# Editing a minibinder against a Pcc1-like subunit of KEOPS

The surface we are looking at has two parts, the exposed edge of a β-strand and the helical face beside it. It belongs to the Pcc1-like subunit of the KEOPS complex from Halobacteria, and a 94-residue minibinder was modelled across both.

Here is the target: MARAHDAVLSFSFEDERRARIVERSVRPEVGQIAGDRTTASLDREGETVTVTVSADDLVALRAGINTWSTLVSVGERADAVATGRY

And here is the starting binder: QKYYIAAPIFEPNPDGSTRRVEFEISTKSEREIEVAAYLFEYAQVLLLRESARGFSPEEKKAIDKRFEKAEKRLDKALEELAEEEEEEEEEEEQ

Here is the predicted structure of the unmutated complex.
Amino acid sequence: MARAHDAVLSFSFEDERRARIVERSVRPEVGQIAGDRTTASLDREGETVTVTVSADDLVALRAGINTWSTLVSVGERADAVATGRY
Amino acid sequence: QKYYIAAPIFEPNPDGSTRRVEFEISTKSEREIEVAAYLFEYAQVLLLRESARGFSPEEKKAIDKRFEKAEKRLDKALEELAEEEEEEEEEEEQ
């Protein structure tokens, strides 16, 4: 591992289709948000979207957690509006 | 060598349902696990703030106050960790 710390956030959705929509909303940001002190990867397995943030220190890890939690939340809201479910 | 701490974060929705986020942090020292516990609390309140749609003004104010407390606790824990790491470096140089 190139960095000292990892944070793994696994978001469970109601079904696989919703997880795929959120994944597609968030994936374009993976390469654009990586910074000098952090990197991130995105994976989906079934109904679960997993974001892994790797950081040089816990301060940087906090910043990465902020960023990716927000992005997933925004993607999830966009899906709810598009489907008319919420 | 890595040390792991994992816990679920539950994100309540205004409709009464909850969403589960599995959250794991890895660190290089056991001491950092103690700091990671404050990071878990911080992340839980952060997720609550991000999902604050439909909350009353009173609920949003309470969430903001909780976030400020979690942030201050995390900041203090990070400062203490940095001080301890400096102290350990001095002892190793003796």
């Amino acid at each position: 591992m190139a960095r000292a710390h990892d944070a793994v956030l696994s978001f469970s959705f109601e079904d696989e289709r919703r997880a795929r929509i959120v994944e597609r909303s968030v994936r374009p940001e993976v390469g654009q948000i990586a910074g000098d002190r952090t990197t991130a990867s995105l994976d989906r397995e079934g109904e679960t979207v997993t974001v892994t943030v790797s950081a040089d220190d816990l301060v940087a890890l906090r910043a990465g957690i902020n960023t990716w939690s927000t992005l997933v939340s925004v993607g999830e809201r966009a899906d709810a509006v598009a489907t008319g479910r919420y | 060598q890595k040390y792991y701490i994992a816990a679920p974060i539950f994100e309540p929705n205004p409709d009464g349902s909850t969403r589960r986020v599995e959250f794991e942090i890895s660190t290089k020292s056991e001491r950092e696990i103690e700091v990671a516990a404050y990071l878990f609390e911080y992340a839980q309140v952060l997720l609550l703030r991000e999902s604050a749609r439909g909350f009353s003004p009173e609920e949003k104010k309470a969430i903001d106050k909780r976030f400020e407390k979690a942030e201050k606790r995390l900041d203090k824990a990070l400062e203490e960790l940095a001080e301890e790491e400096e102290e350990e470096e001095e002892e190793e140089e003796q």

All the structures and binding effects that follow came from computation, not experiment.

At the start, the binder's second strand paired with the backbone of target D6, V8, S10 and S12. Its first helix laid L39, Y42, L46, L47 and E50 along the target helix, from L61 to T70. Its second helix added a salt bridge from D75 to target R62. Each trial made two edits to the best design so far, which I will call the parent sequence.

## Trial 1: I25V and L46F

With I25V in the second strand and L46F in the first helix, predicted affinity fell. The phenylalanine lay against target N66 and S69, just as leucine had. The valine picked up target H5, but the strand pairing shifted, with binder R20 bonding to target S10 instead of S12, and binder K2 lost its salt bridge to target D6. That rearrangement may explain the loss.

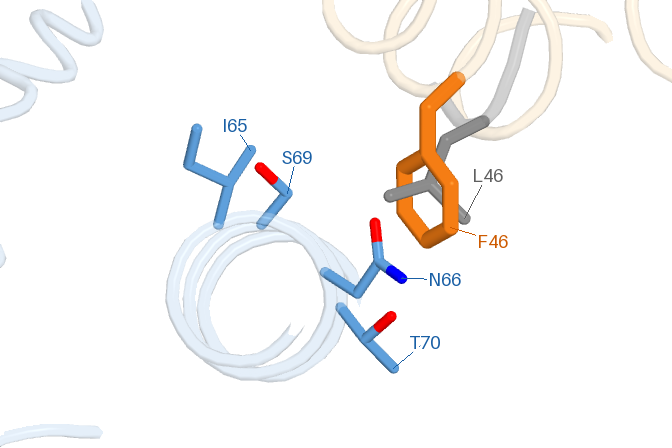
L46F beside target I65, N66, S69 and T70, with the old side chain gray, the new one orange and target residues blue. These views use one predicted model apiece and draw its polar contacts as dashes; only those that persist from model to model count as bonds in the text.

## Trial 2: T27V and A43S

T27V in the second strand and A43S in the first helix left predicted affinity essentially unchanged. Threonine had rested on target H5, whereas valine only grazed it. Position 43 stayed at the fringe of target I65 with either side chain. The parent sequence was retained.

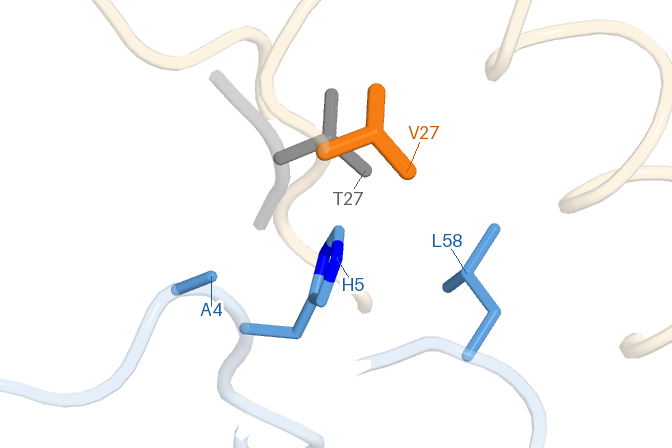
T27V near target A4, H5 and L58.

## Trial 3: E22G and E71M

The pair E22G and E71M was predicted to weaken binding. Binder E22 had paired with the backbone of target S10, while E71, in the second helix, had only brushed target R62. The variant could not be placed reliably, so I can only suggest that a flexible glycine loosened the pairing strand.

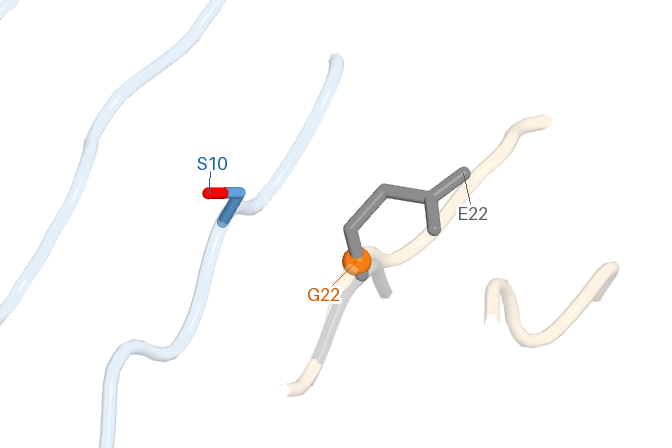
E22G opposite target S10.

## Trial 4: E22D and L46Y

The modelled interaction got stronger with E22D and L46Y. Aspartate preserved the backbone bond to target S10. Tyrosine kept leucine's contacts with target N66 and S69 and added a hydrogen bond to T70, while binder E32 gained contact with target H5. Notice that this patch of the target helix is polar, so it plausibly suited a ring carrying a hydroxyl, although the two edits were not separated. Both entered the parent sequence.

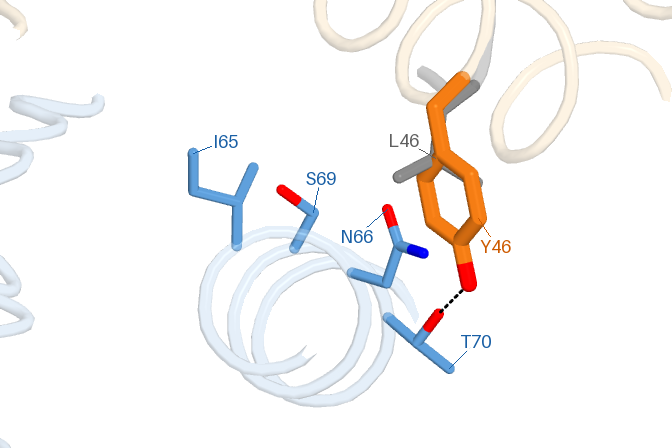
L46Y against target I65, N66, S69 and T70.

## Trial 5: L39R and E85L

Predicted affinity fell sharply with L39R and E85L. Binder L39 had nestled among target L61, R62 and I65, whereas E85, in the second helix, had no lasting contact. No dependable model of the complex emerged. The likelier cause was arginine, which would bring a positive charge into a largely hydrophobic site beside another arginine.

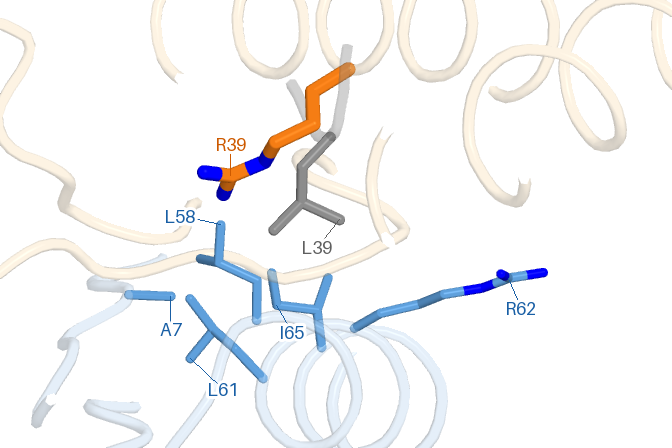
L39R overlaid on the parent sequence's pose, near target L58, L61, R62 and I65.

## Trial 6: R19I and L39V

R19I and L39V together made the modelled interaction much weaker. On the second strand, isoleucine touched target F11 and E76 but gave up arginine's salt bridge to E76. At position 39, the shorter valine lost target L61 and R62 and scarcely reached I65. Either loss could have mattered, and being hydrophobic was not enough to preserve leucine's contacts.

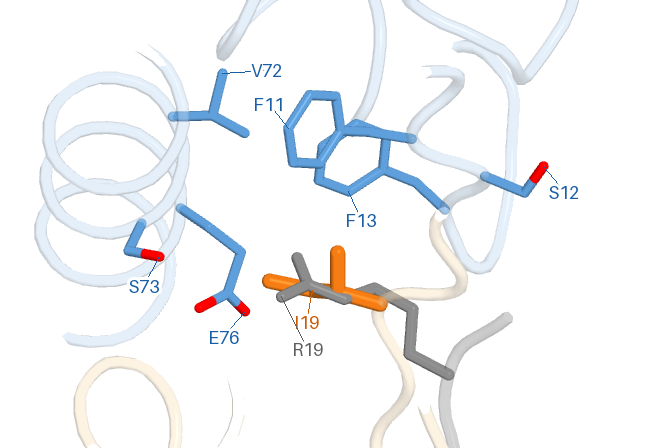
R19I among target F11, S12, F13 and E76.

## Trial 7: E24D and E32D

Shortening two glutamates, through E24D and E32D, decreased predicted affinity. Position 24 kept its backbone bond to target V8. In the first helix, D32 still met target H5 but no longer reached L58, and binder S26 lost one hydrogen bond to the backbone of target D6. These small losses may have added up.

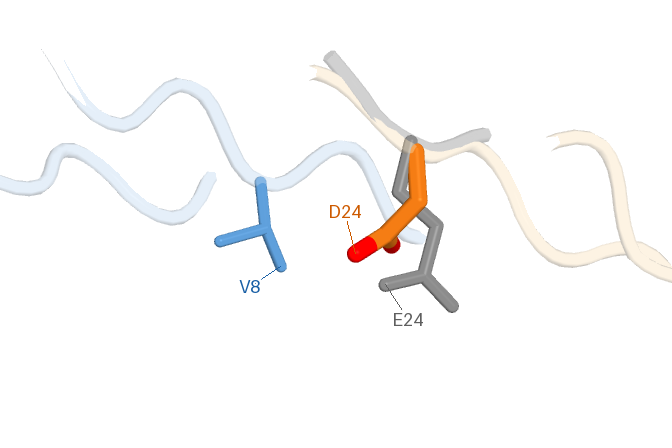
E24D opposite target V8.

## Trial 8: V21L and R53Y

V21L with R53Y was expected to hurt binding. On the strand, leucine extended valine's contact with target F11 to L9 and S10. In a loop, tyrosine removed a positive charge near target R77 but found no steady partner. Both sound harmless, and apart from a lost hydrogen bond between binder S26 and target D6, the contacts offered little explanation.

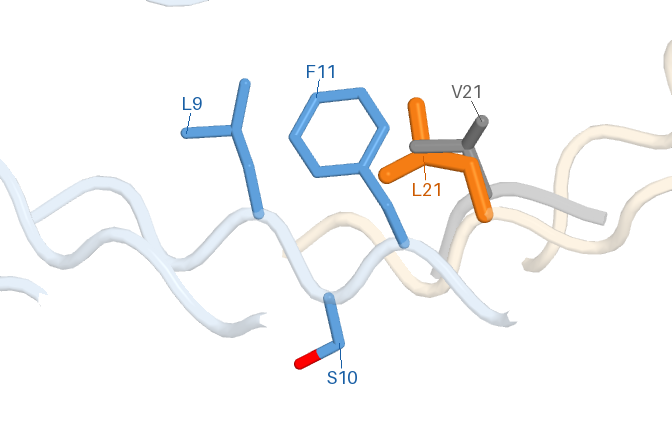
V21L alongside target L9, S10 and F11.

## Trial 9: K2R and K28P

Two loop edits, K2R and K28P, raised predicted affinity. Arginine kept lysine's salt bridge to target D6 and added a hydrogen bond to the backbone of target A4. Proline touched A4 more lightly than K28 had, and may have stiffened its loop. The bond from binder S26 to target D6 disappeared here too, so losing it was not decisive by itself. Both edits were carried forward.

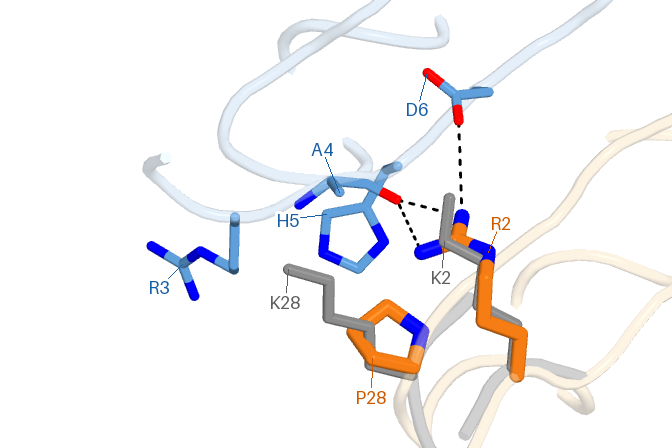
K2R and K28P around target R3, A4, H5 and D6.

## Trial 10: E50D and D75Y

E50D and D75Y brought a large decrease in predicted affinity. Binder E50 had hydrogen-bonded to target T70 and made a backbone hydrogen bond with R77, while D75 had paired with target R62. The variant's placement was uncertain. Aspartate may have been too short to reach T70, and tyrosine could not supply the charge for a salt bridge.

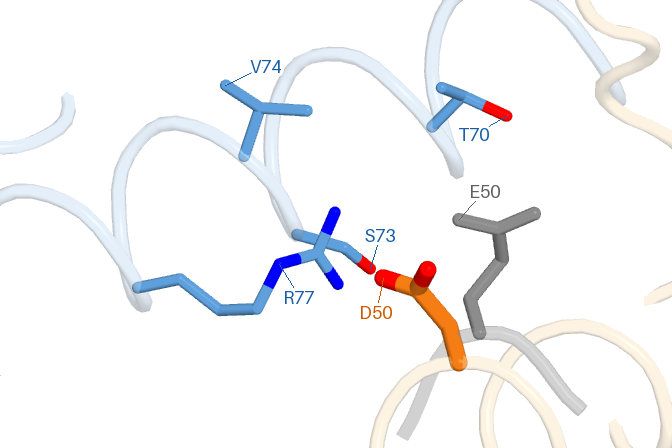
E50D superimposed on the parent sequence's pose, with target T70, S73, V74 and R77.

## Trial 11: L47G and R53F

The modelled interaction became far weaker with L47G and R53F. Binder L47 had covered target F11 and S69, and R53 had leaned on target R77. There was no trustworthy structure to inspect, but glycine would remove the leucine's packing and could destabilize the first helix. The phenylalanine's share remained unknown.

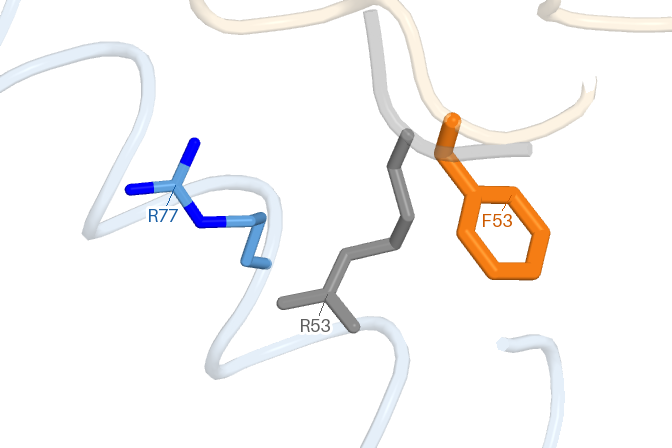
R53F laid onto the parent sequence's pose, beside target R77.

## Trial 12: L39A and A43V

L39A and A43V, one helical turn apart, were predicted to weaken binding greatly, and the binder found no convincing position. Alanine presumably left a gap against target L61, R62 and I65, which extra bulk at position 43, previously just within reach of I65, apparently did not make up for.

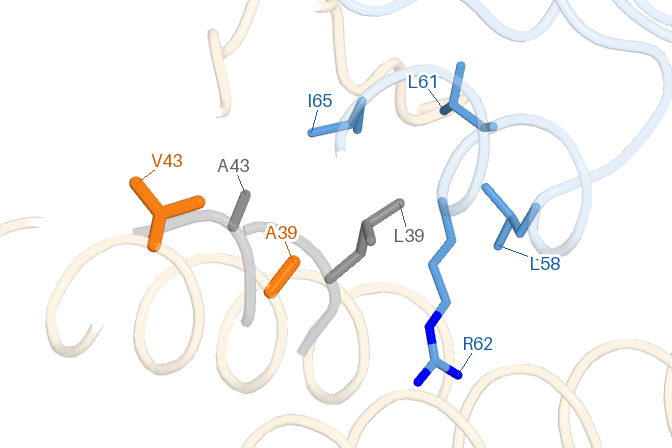
L39A and A43V placed on the parent sequence's pose, facing target L58, L61, R62 and I65.

## Trial 13: R2T and L47E

After R2T and L47E, predicted affinity dropped steeply. Without a reliable complex, we have to reason from the old contacts. Threonine could not reproduce arginine's salt bridge to target D6, and glutamate would put a charge against the nonpolar ring of target F11.

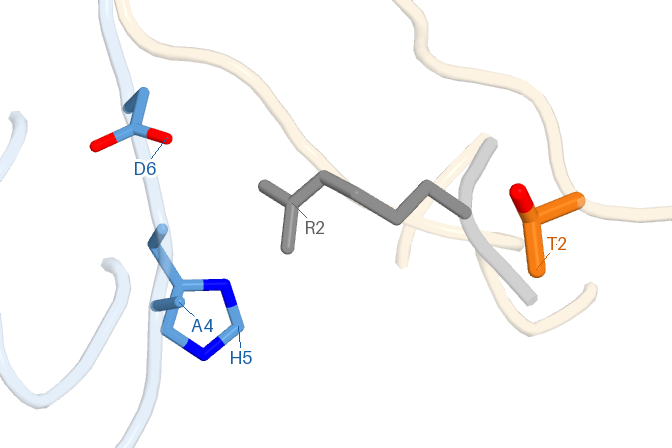
R2T overlaid on the parent sequence's pose, near target A4, H5 and D6.

## Trial 14: Y46F and E50L

Y46F combined with E50L was expected to hurt binding badly. Phenylalanine still lay on target N66 and S69, and leucine also settled on S69, but both hydrogen bonds to target T70 were gone. Binder R2 also lost its bond to target A4, and binder L47 its contact with target S69. My reading is that packing could not substitute for polar partners at T70.

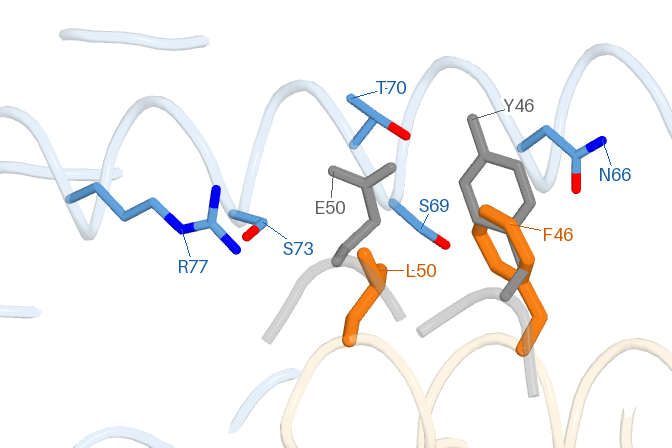
Y46F and E50L along target N66, S69, T70, S73 and R77.

## Trial 15: E24Q and A43S

Predicted affinity increased with E24Q and A43S. Glutamine kept the backbone bond to target V8, serine skimmed target I65 as alanine had, and binder P14 gained contact with target Y86. The edited residues' own contacts did not explain the gain. A43S had appeared in a neutral pair earlier, which hints at glutamine without isolating it. Both edits joined the parent sequence.

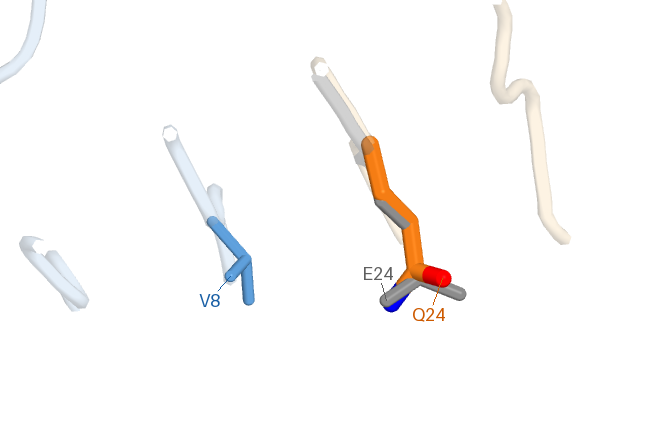
E24Q opposite target V8.

## Trial 16: P14Q and E50L

With P14Q and E50L, the modelled interaction got much weaker. In its loop, glutamine kept proline's contact with target Y86. Leucine spread over target S69, T70 and S73 and made a backbone hydrogen bond with R77, but lacked glutamate's hydrogen bond to T70. That again pointed to T70, although several binder contacts with target A4 and H5 also vanished.

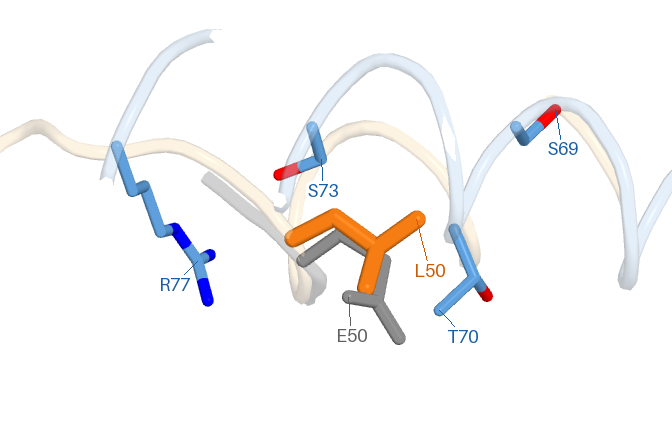
E50L against target S69, T70, S73 and R77.

## The design with K2R, E22D, E24Q, K28P, A43S and L46Y

The best design came from trial 15, and its predicted binding was far stronger than that of the starting binder, with a confidently modelled interface.

Here is its sequence: QRYYIAAPIFEPNPDGSTRRVDFQISTPSEREIEVAAYLFEYSQVYLLRESARGFSPEEKKAIDKRFEKAEKRLDKALEELAEEEEEEEEEEEQ

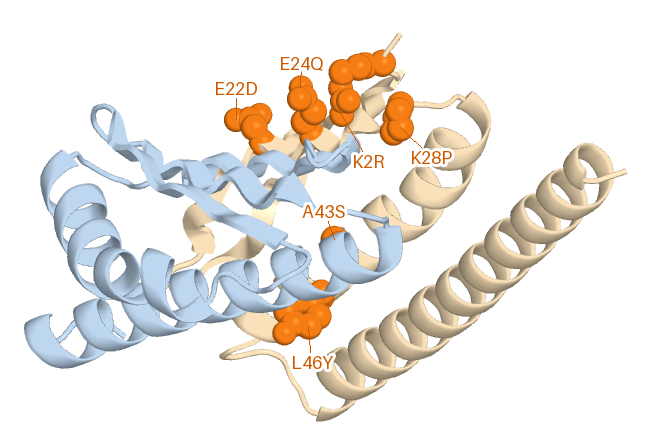
The whole final complex, with the target pale blue, the binder pale orange and side chains that differ from the start as orange spheres.

So what does this target want? Because edits came in pairs, these lessons are inferences. The predictions favored a binder strand whose positions 20, 22, 24 and 26 paired with the target's edge, flanked by arginines at 2 and 19 for target D6 and E76. They favored leucine at binder 39, against target L61, R62 and I65, and at binder 47, against target F11. Around target T70 they favored hydrogen-bonding side chains with enough reach, tyrosine at binder 46 and glutamate at 50. The best model also met target R62 with acidic residues at binder 71 and 75.

The predictions argued against shrinking or charging the two leucines, putting glycine in the pairing strand or first helix, and trading salt bridges or the hydrogen bonds to target T70 for nonpolar contact.